# Ranking minibinder variants against NADH-quinone oxidoreductase subunit E

A surface crowded with arginine and lysine is difficult to cover, because a binder must compensate for the water it strips from those charges while also fitting the nonpolar patches between them. This site on NADH-quinone oxidoreductase subunit E from Eubacteriales poses that problem to a 93-residue helical minibinder.

Target sequence: MQINENEVLNERTREILDYYRGLPERSSQEAIVEMLRELQGVHGCISPYVLEQAAEAAGVRDSMVQAICKRYPSLKTTPYSHEIILCTGRNCAAKGSLTVMDELRKRLGVGKNGISEDGTVCLRTRNCLKNCRRAPNVMVDGRMYSGLDAEAILRELKHR

Starting binder sequence: GRFISFEDLARVLYRLLREELPEEFNERLGDYSEQEFYERMAVLYPEVAGEIVDADDLIDDILGLMFDLLYVDPRDFNPVRDRFEERVDRVLN

The two are predicted to dock like this:
Amino acid sequence: MQINENEVLNERTREILDYYRGLPERSSQEAIVEMLRELQGVHGCISPYVLEQAAEAAGVRDSMVQAICKRYPSLKTTPYSHEIILCTGRNCAAKGSLTVMDELRKRLGVGKNGISEDGTVCLRTRNCLKNCRRAPNVMVDGRMYSGLDAEAILRELKHR
Amino acid sequence: GRFISFEDLARVLYRLLREELPEEFNERLGDYSEQEFYERMAVLYPEVAGEIVDADDLIDDILGLMFDLLYVDPRDFNPVRDRFEERVDRVLN
């Protein structure tokens, strides 16, 4: 079920899009980030519809806007409230992080986009969290933990 | 480290992705030329565009970004990363 796009655009959103569409440097990362921050302020997240509108205004492909959102953690493409960043680098993988990843994906119903089935958790992976001697490493809402299995990570989420 | 121009690093990445992940590349990113890909990478990484970089500091980040964009399973990351490093070494030798 989708909302009629003409009915979703409000005056503030149109003003933001028009302003950035008119900038000579509209396709720069800086301009796109500023536009996305303003749009997120209005909409709560950078939904697929908002992302499409931002890409059109910037004169870039949707994939460019997606890449920028991935580089700027404060720009959320879904309204998730928790973030798990699991280290899957060679040392952490050798100590079981891929098994933890699989269990989290199963337990949370994580899709290809990294978002849990209920939309509340974003699961991301990184090759190195700069704590290799204490592998396997995971960050939960920006806080580092080591040696946790999937159940322990899920328990940590419940306390948040 | 492995010091390489950011442009050369991006071009190595492009060739790697087109050879190893061609369907994912076309479906998710589209039909970029090598030059267009470099130009887009320069927009994404303006702090290092036009500079010599230490590839050891950047390979994980830029390949990780590509895996996220292409919806590639993280299980494949380390083997592809190894081949990325090999290609960088060939350019430097």

All structures are predicted, and each substitution's effect is inferred from the modelled interface rather than measured. Every variant is made from, and compared with, the best design so far, called the reference. Substituted positions always belong to the binder.

## Contacts around the target's arginines

Variant 1 combines L to M at position 29 with Y to R at position 45. The L29 backbone hydrogen bonds to target R61, and Y45 rests against target R71. The variant ranks worse. It has no reliable pose, but an arginine facing R71 could bring repulsion.

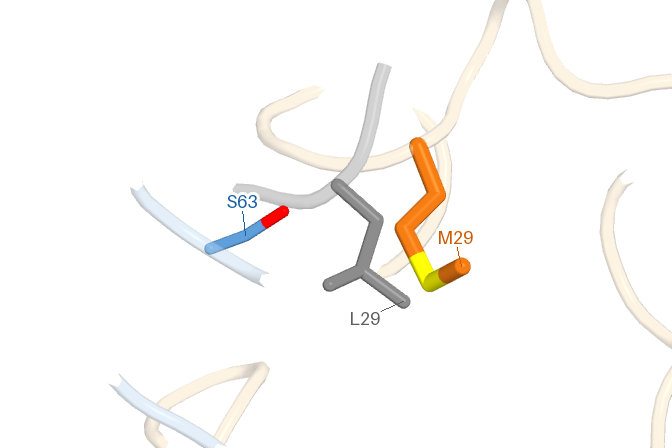
L to M at position 29, overlaid on the reference pose near target S63, with the old side chain gray, the new one orange and target residues blue. Only one of the repeated predictions is pictured each time, with dashes for its possible hydrogen bonds; the discussion ignores those that don't recur across predictions.

Variant 2 changes L to M at position 69, which touches target Q66 and A67, and R to E at position 75, which contacts target L98 and pairs with D102. The predicted effect is negative. Although the new contacts are uncertain, glutamate would turn an attraction to D102 into a repulsion.

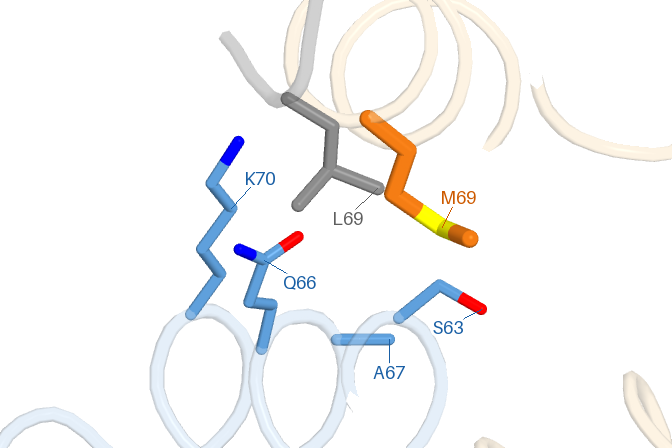
L to M at position 69, with target S63, Q66, A67 and K70.

In variant 3, Y to D at position 45 replaces the ring beside target R71, and P to S at position 74 alters a contact with target M101 and T125. The modelled interface deteriorates, leaving no dependable pose. Both smaller, polar side chains probably give up packing surface.

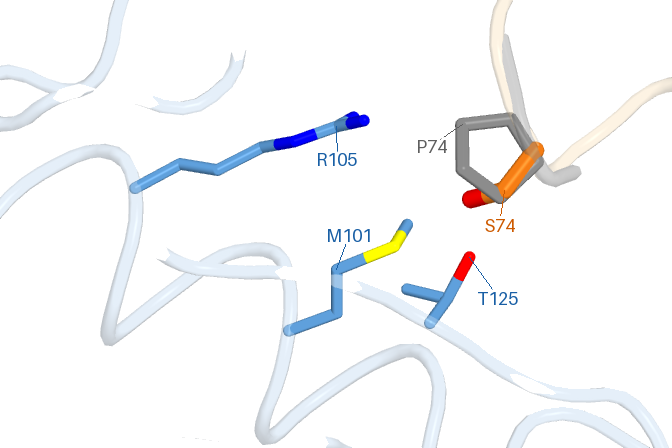
P to S at position 74, overlaid on the reference pose with target M101, R105 and T125.

Variant 4 pairs L to Y at position 29, whose backbone meets target R61, with D to E at position 82, which forms a salt bridge with target R90. It ranks worse. Charge is conserved, so size or reach may matter, though the placement is too uncertain to tell.

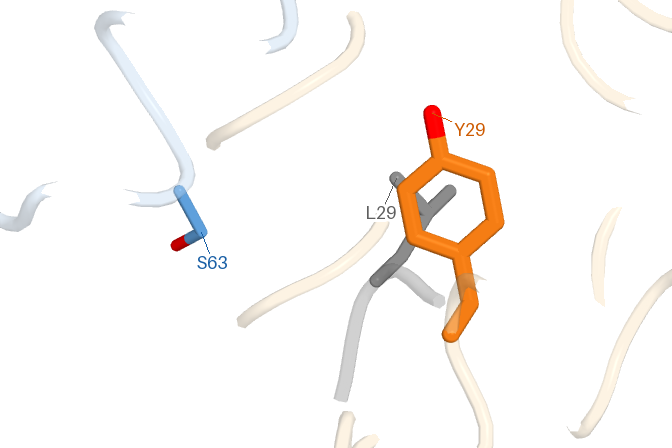
L to Y at position 29, beside target S63.

Variant 5 makes D to L at position 73 and D to Q at position 82, where the aspartates pair with target R105 and R90, respectively. These substitutions are predicted to destabilize the complex. No trustworthy pose emerges, but lost charge pairing is a plausible cause.

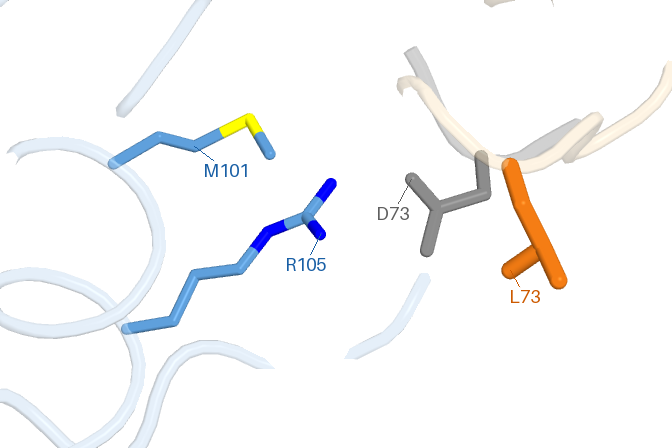
D to L at position 73, overlaid on the reference pose with target M101 and R105.

## Binder helices 4 and 5 and the adjoining loops

Variant 6 carries Y to E at position 71, which lies against target K112 and N113, and V to L at position 80, which has no consistent target contact. The ranking is essentially unchanged, with an uncertain pose. Attraction to K112 might offset the loss of the ring.

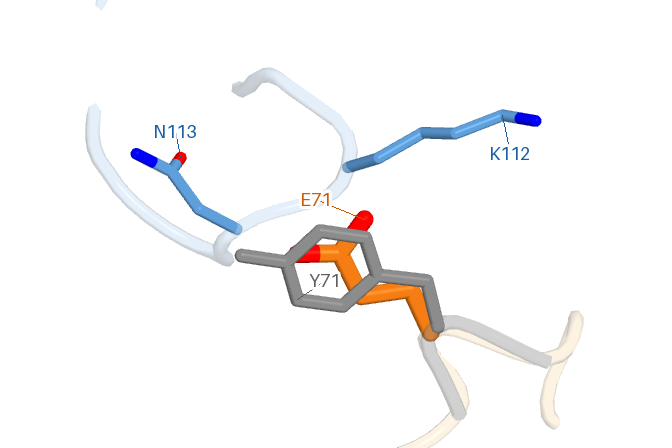
Y to E at position 71, with target K112 and N113.

Variant 7 introduces L to Q at position 69, next to target Q66 and A67, and F to M at position 77, which leans on target N127. The predicted effect is negative. The contacts are unresolved, though a polar amide and a flexible methionine may pack less well than the originals.

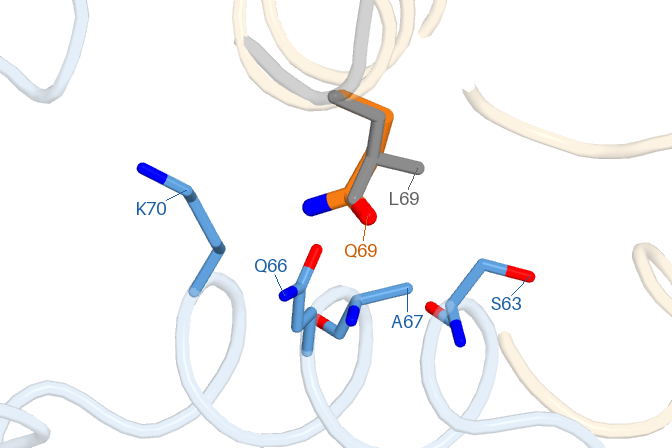
L to Q at position 69, overlaid on the reference pose with target S63, Q66, A67 and K70.

Variant 8 joins D to E at position 60, a hydrogen bond partner of target N127, with Y to W at position 71, beside target K112 and N113. It ranks worse and cannot be placed reliably. Either enlarged side chain could disturb the local fit.

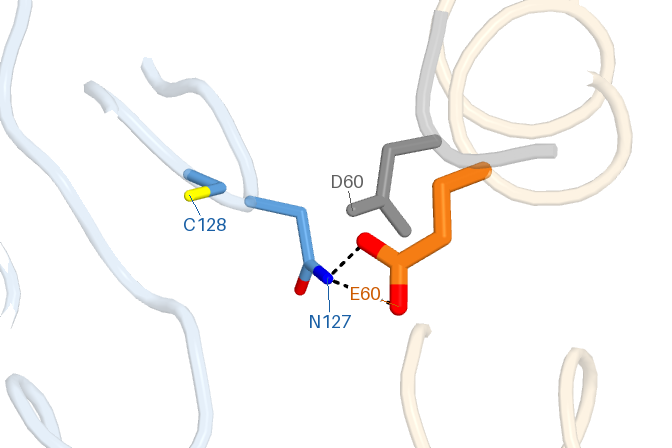
D to E at position 60, with target N127 and C128.

In variant 9, E to I at position 47 and D to G at position 82 replace the partners of target R71 and R90. The modelled interface deteriorates. With the pose in doubt, lost salt bridges are only a likely explanation, and glycine may also loosen helix 5.

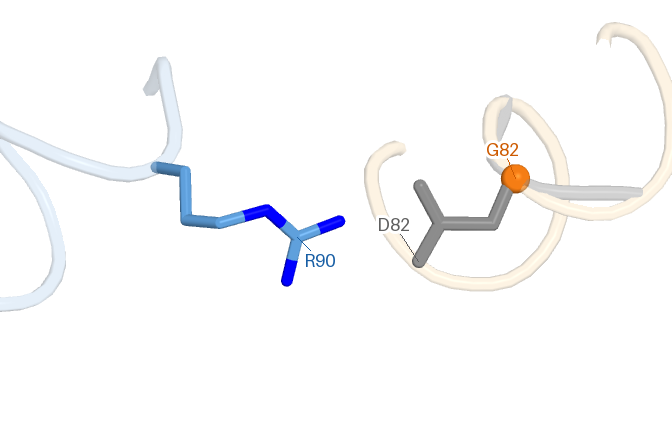
D to G at position 82, overlaid on the reference pose with target R90.

Variant 10 combines F to V at position 67, which lacks a persistent target contact, with Y to E at position 71, beside target K112 and N113. It ranks worse, again without a settled pose. Comparison with variant 6 suggests that F67 may support the binder's own structure, although the two variants also differ at position 80.

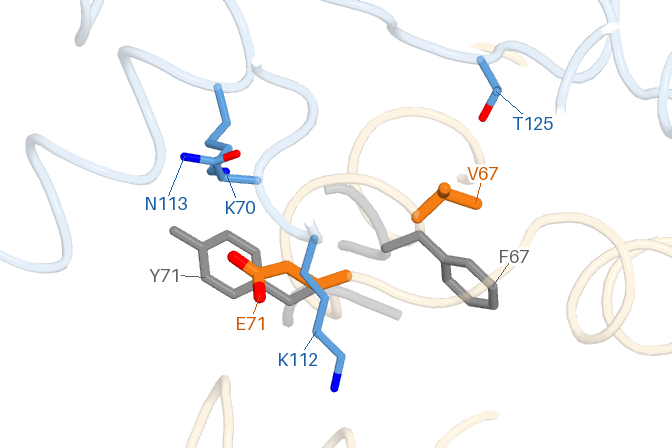
Y to E at position 71 and F to V at position 67, with target K70, K112, N113 and T125.

## Binder helices 2 to 4 and their surroundings

Variant 11 makes P to S at position 46, which grazes target Q29, and D to E at position 68, which rests on target K70. It ranks far better and becomes the reference. E68 keeps the K70 contact and adds a salt bridge to target R124, while S46 only brushes target Q29 and E30. Elsewhere, binder E36 gains a salt bridge to target R61. The longer reach of glutamate is a plausible reason, but removing proline may also let the loop adjust, and the two effects cannot be separated.

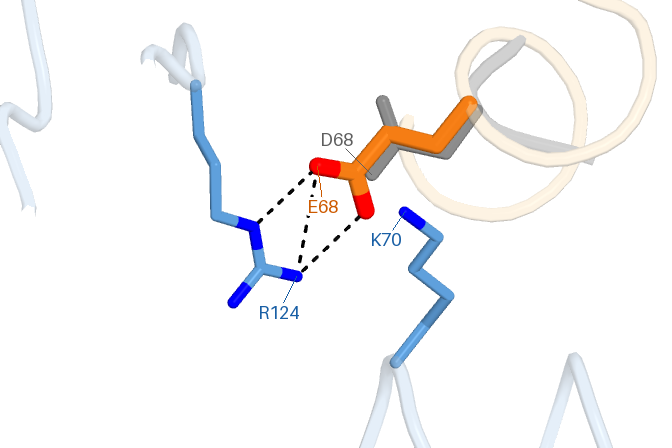
D to E at position 68, with target K70 and R124.

Variant 12 applies E to D at position 68, now contacting target K70 and R124, and Y to L at position 71, the neighbor of target K112 and N113. The predicted effect is strongly negative, and no reliable pose remains. The shorter acid may miss R124 in this setting, or leucine may replace the ring poorly.

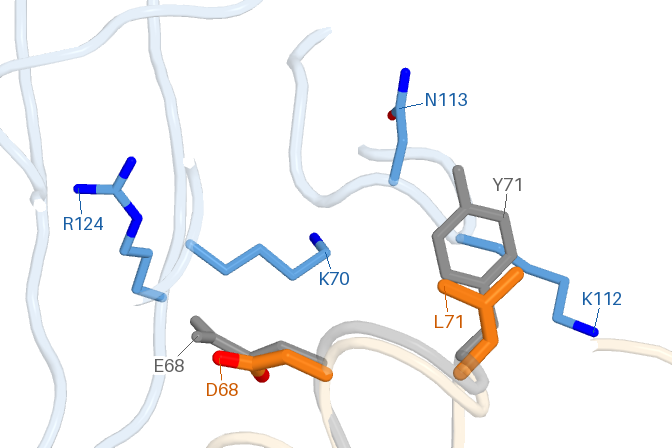
E to D at position 68 and Y to L at position 71, with target K70, K112, N113 and R124.

Variant 13 changes V to Q at position 43, which contacts target Q29 and M64, and F to T at position 77, against target N127. It ranks worse. Q43 makes a backbone hydrogen bond with Q29 but leaves M64, and T77 hydrogen bonds to N127. Other hydrogen bonds appear at target S27, S63 and K130, while binder Y32 and E36 lose target R61 and binder D60 loses its bond to N127. The new polar contacts apparently do not repay the lost packing and pairing.

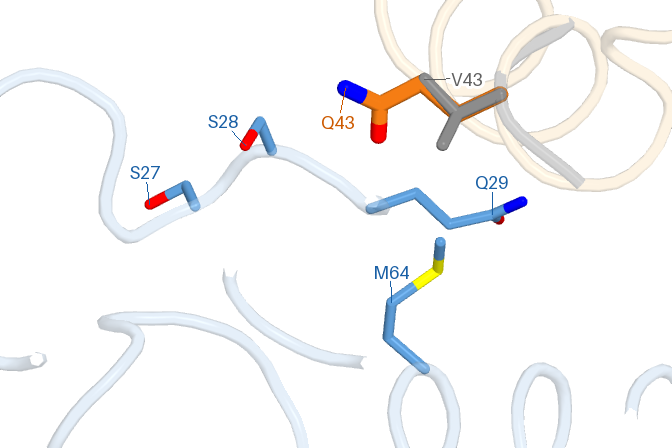
V to Q at position 43, with the earlier binder overlaid on the new pose near target S27, S28, Q29 and M64.

Variant 14 brings R to I at position 28, which skims target S63 and Q66, and G to Q at position 64, which has no regular target partner. The modelled interface improves, and both substitutions are carried forward. I28 remains marginal, whereas binder Q64 hydrogen bonds to the backbone of target T125 and lies against R126. The bond from binder L29 to target R61 disappears. Glutamine may fill unused space and favor the helix more than glycine does, though its contribution is not isolated.

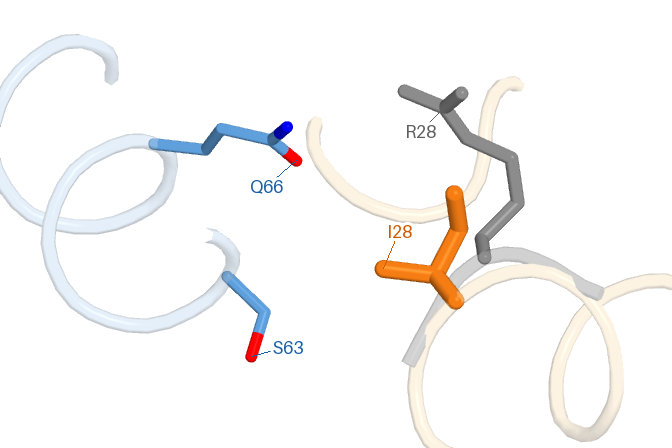
R to I at position 28, with target S63 and Q66.

Variant 15 combines R to M at position 40, against target M64, with E to D at position 68, which now touches target K70 and bridges R124 and R126. The pair is predicted to stabilize the complex, making this the reference. M40 stays on M64, and D68 keeps K70 and R126 but loses the R124 bridge. Binder Y32 and Y71 gain contacts with target S63 and K70, respectively, while binder L65 leaves target A67. Methionine may suit the nonpolar M64 better than arginine does. Aspartate is evidently acceptable here, perhaps because R126 is available as a partner, so the shorter acid alone need not explain variant 12.

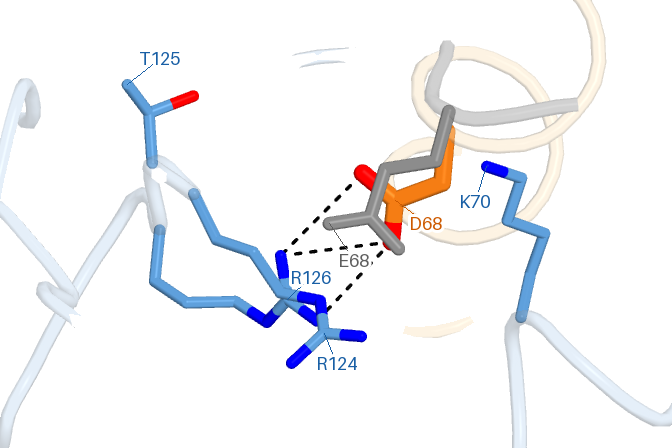
E to D at position 68, with target K70, R124, T125 and R126.

## Binder helix 5 away from the target

Variant 16 makes R to Y at position 87 and V to A at position 91, neither in sustained contact with the target. The predicted effect is about neutral, and the reference is retained. Both new side chains also lack stable target contacts, which probably explains the tolerance, although binder D73 regains its salt bridge to target R105.

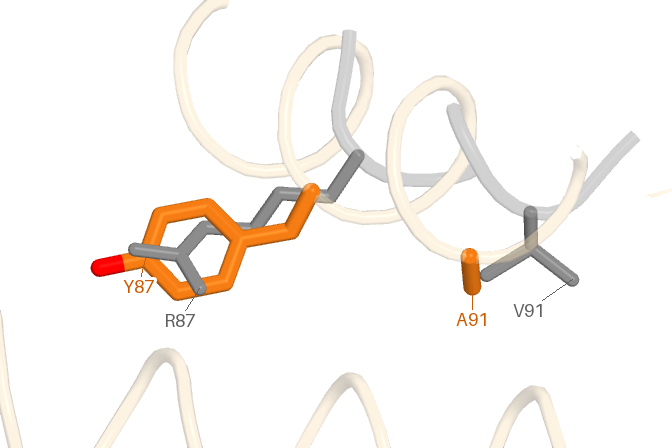
R to Y at position 87 and V to A at position 91, with no target residue near enough to show.

## The interface as a whole

Variant 15 is the best design overall and ranks far better than the start. It retains R to I at position 28, R to M at position 40, P to S at position 46 and G to Q at position 64, with position 68 back at aspartate.

Final binder sequence: GRFISFEDLARVLYRLLREELPEEFNEILGDYSEQEFYEMMAVLYSEVAGEIVDADDLIDDILQLMFDLLYVDPRDFNPVRDRFEERVDRVLN

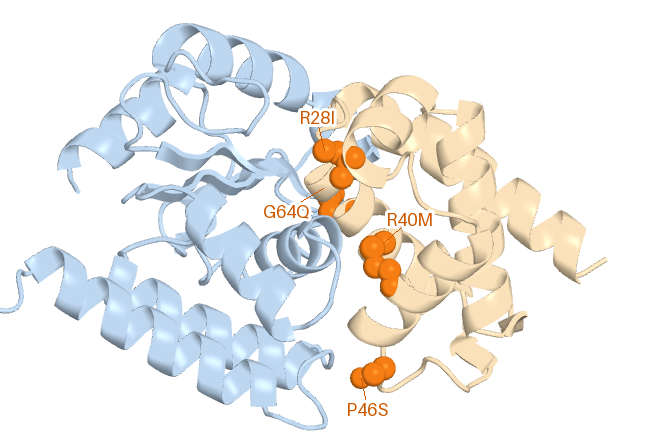
The final complex, with the target pale blue, the binder pale orange and side chains that differ from the start as orange spheres.

The predictions favor nonpolar packing bordered by acids that meet the target's arginines. In the confidently modelled final interface, binder M40, V43 and L44 cover target M64, and binder L44 and L69 meet target A67. The binder's aromatic Y32, Y45, Y71 and F77 lie against target R61, R71, K112 and N127, respectively. Binder E27, E36, D68 and D82 pair with target K112, R61, R126 and R90, while binder R75 answers target D102. Binder P74 sits on target M101 and T125, and binder D60 and Q64 supply hydrogen bonds to target N127 and the T125 backbone.

Either acid can serve at position 68, depending on its surroundings. The rankings argue against removing or reversing paired charges and against making packing positions 43, 45, 69, 74 and 77 more polar, although each caution rests on substitutions made in pairs.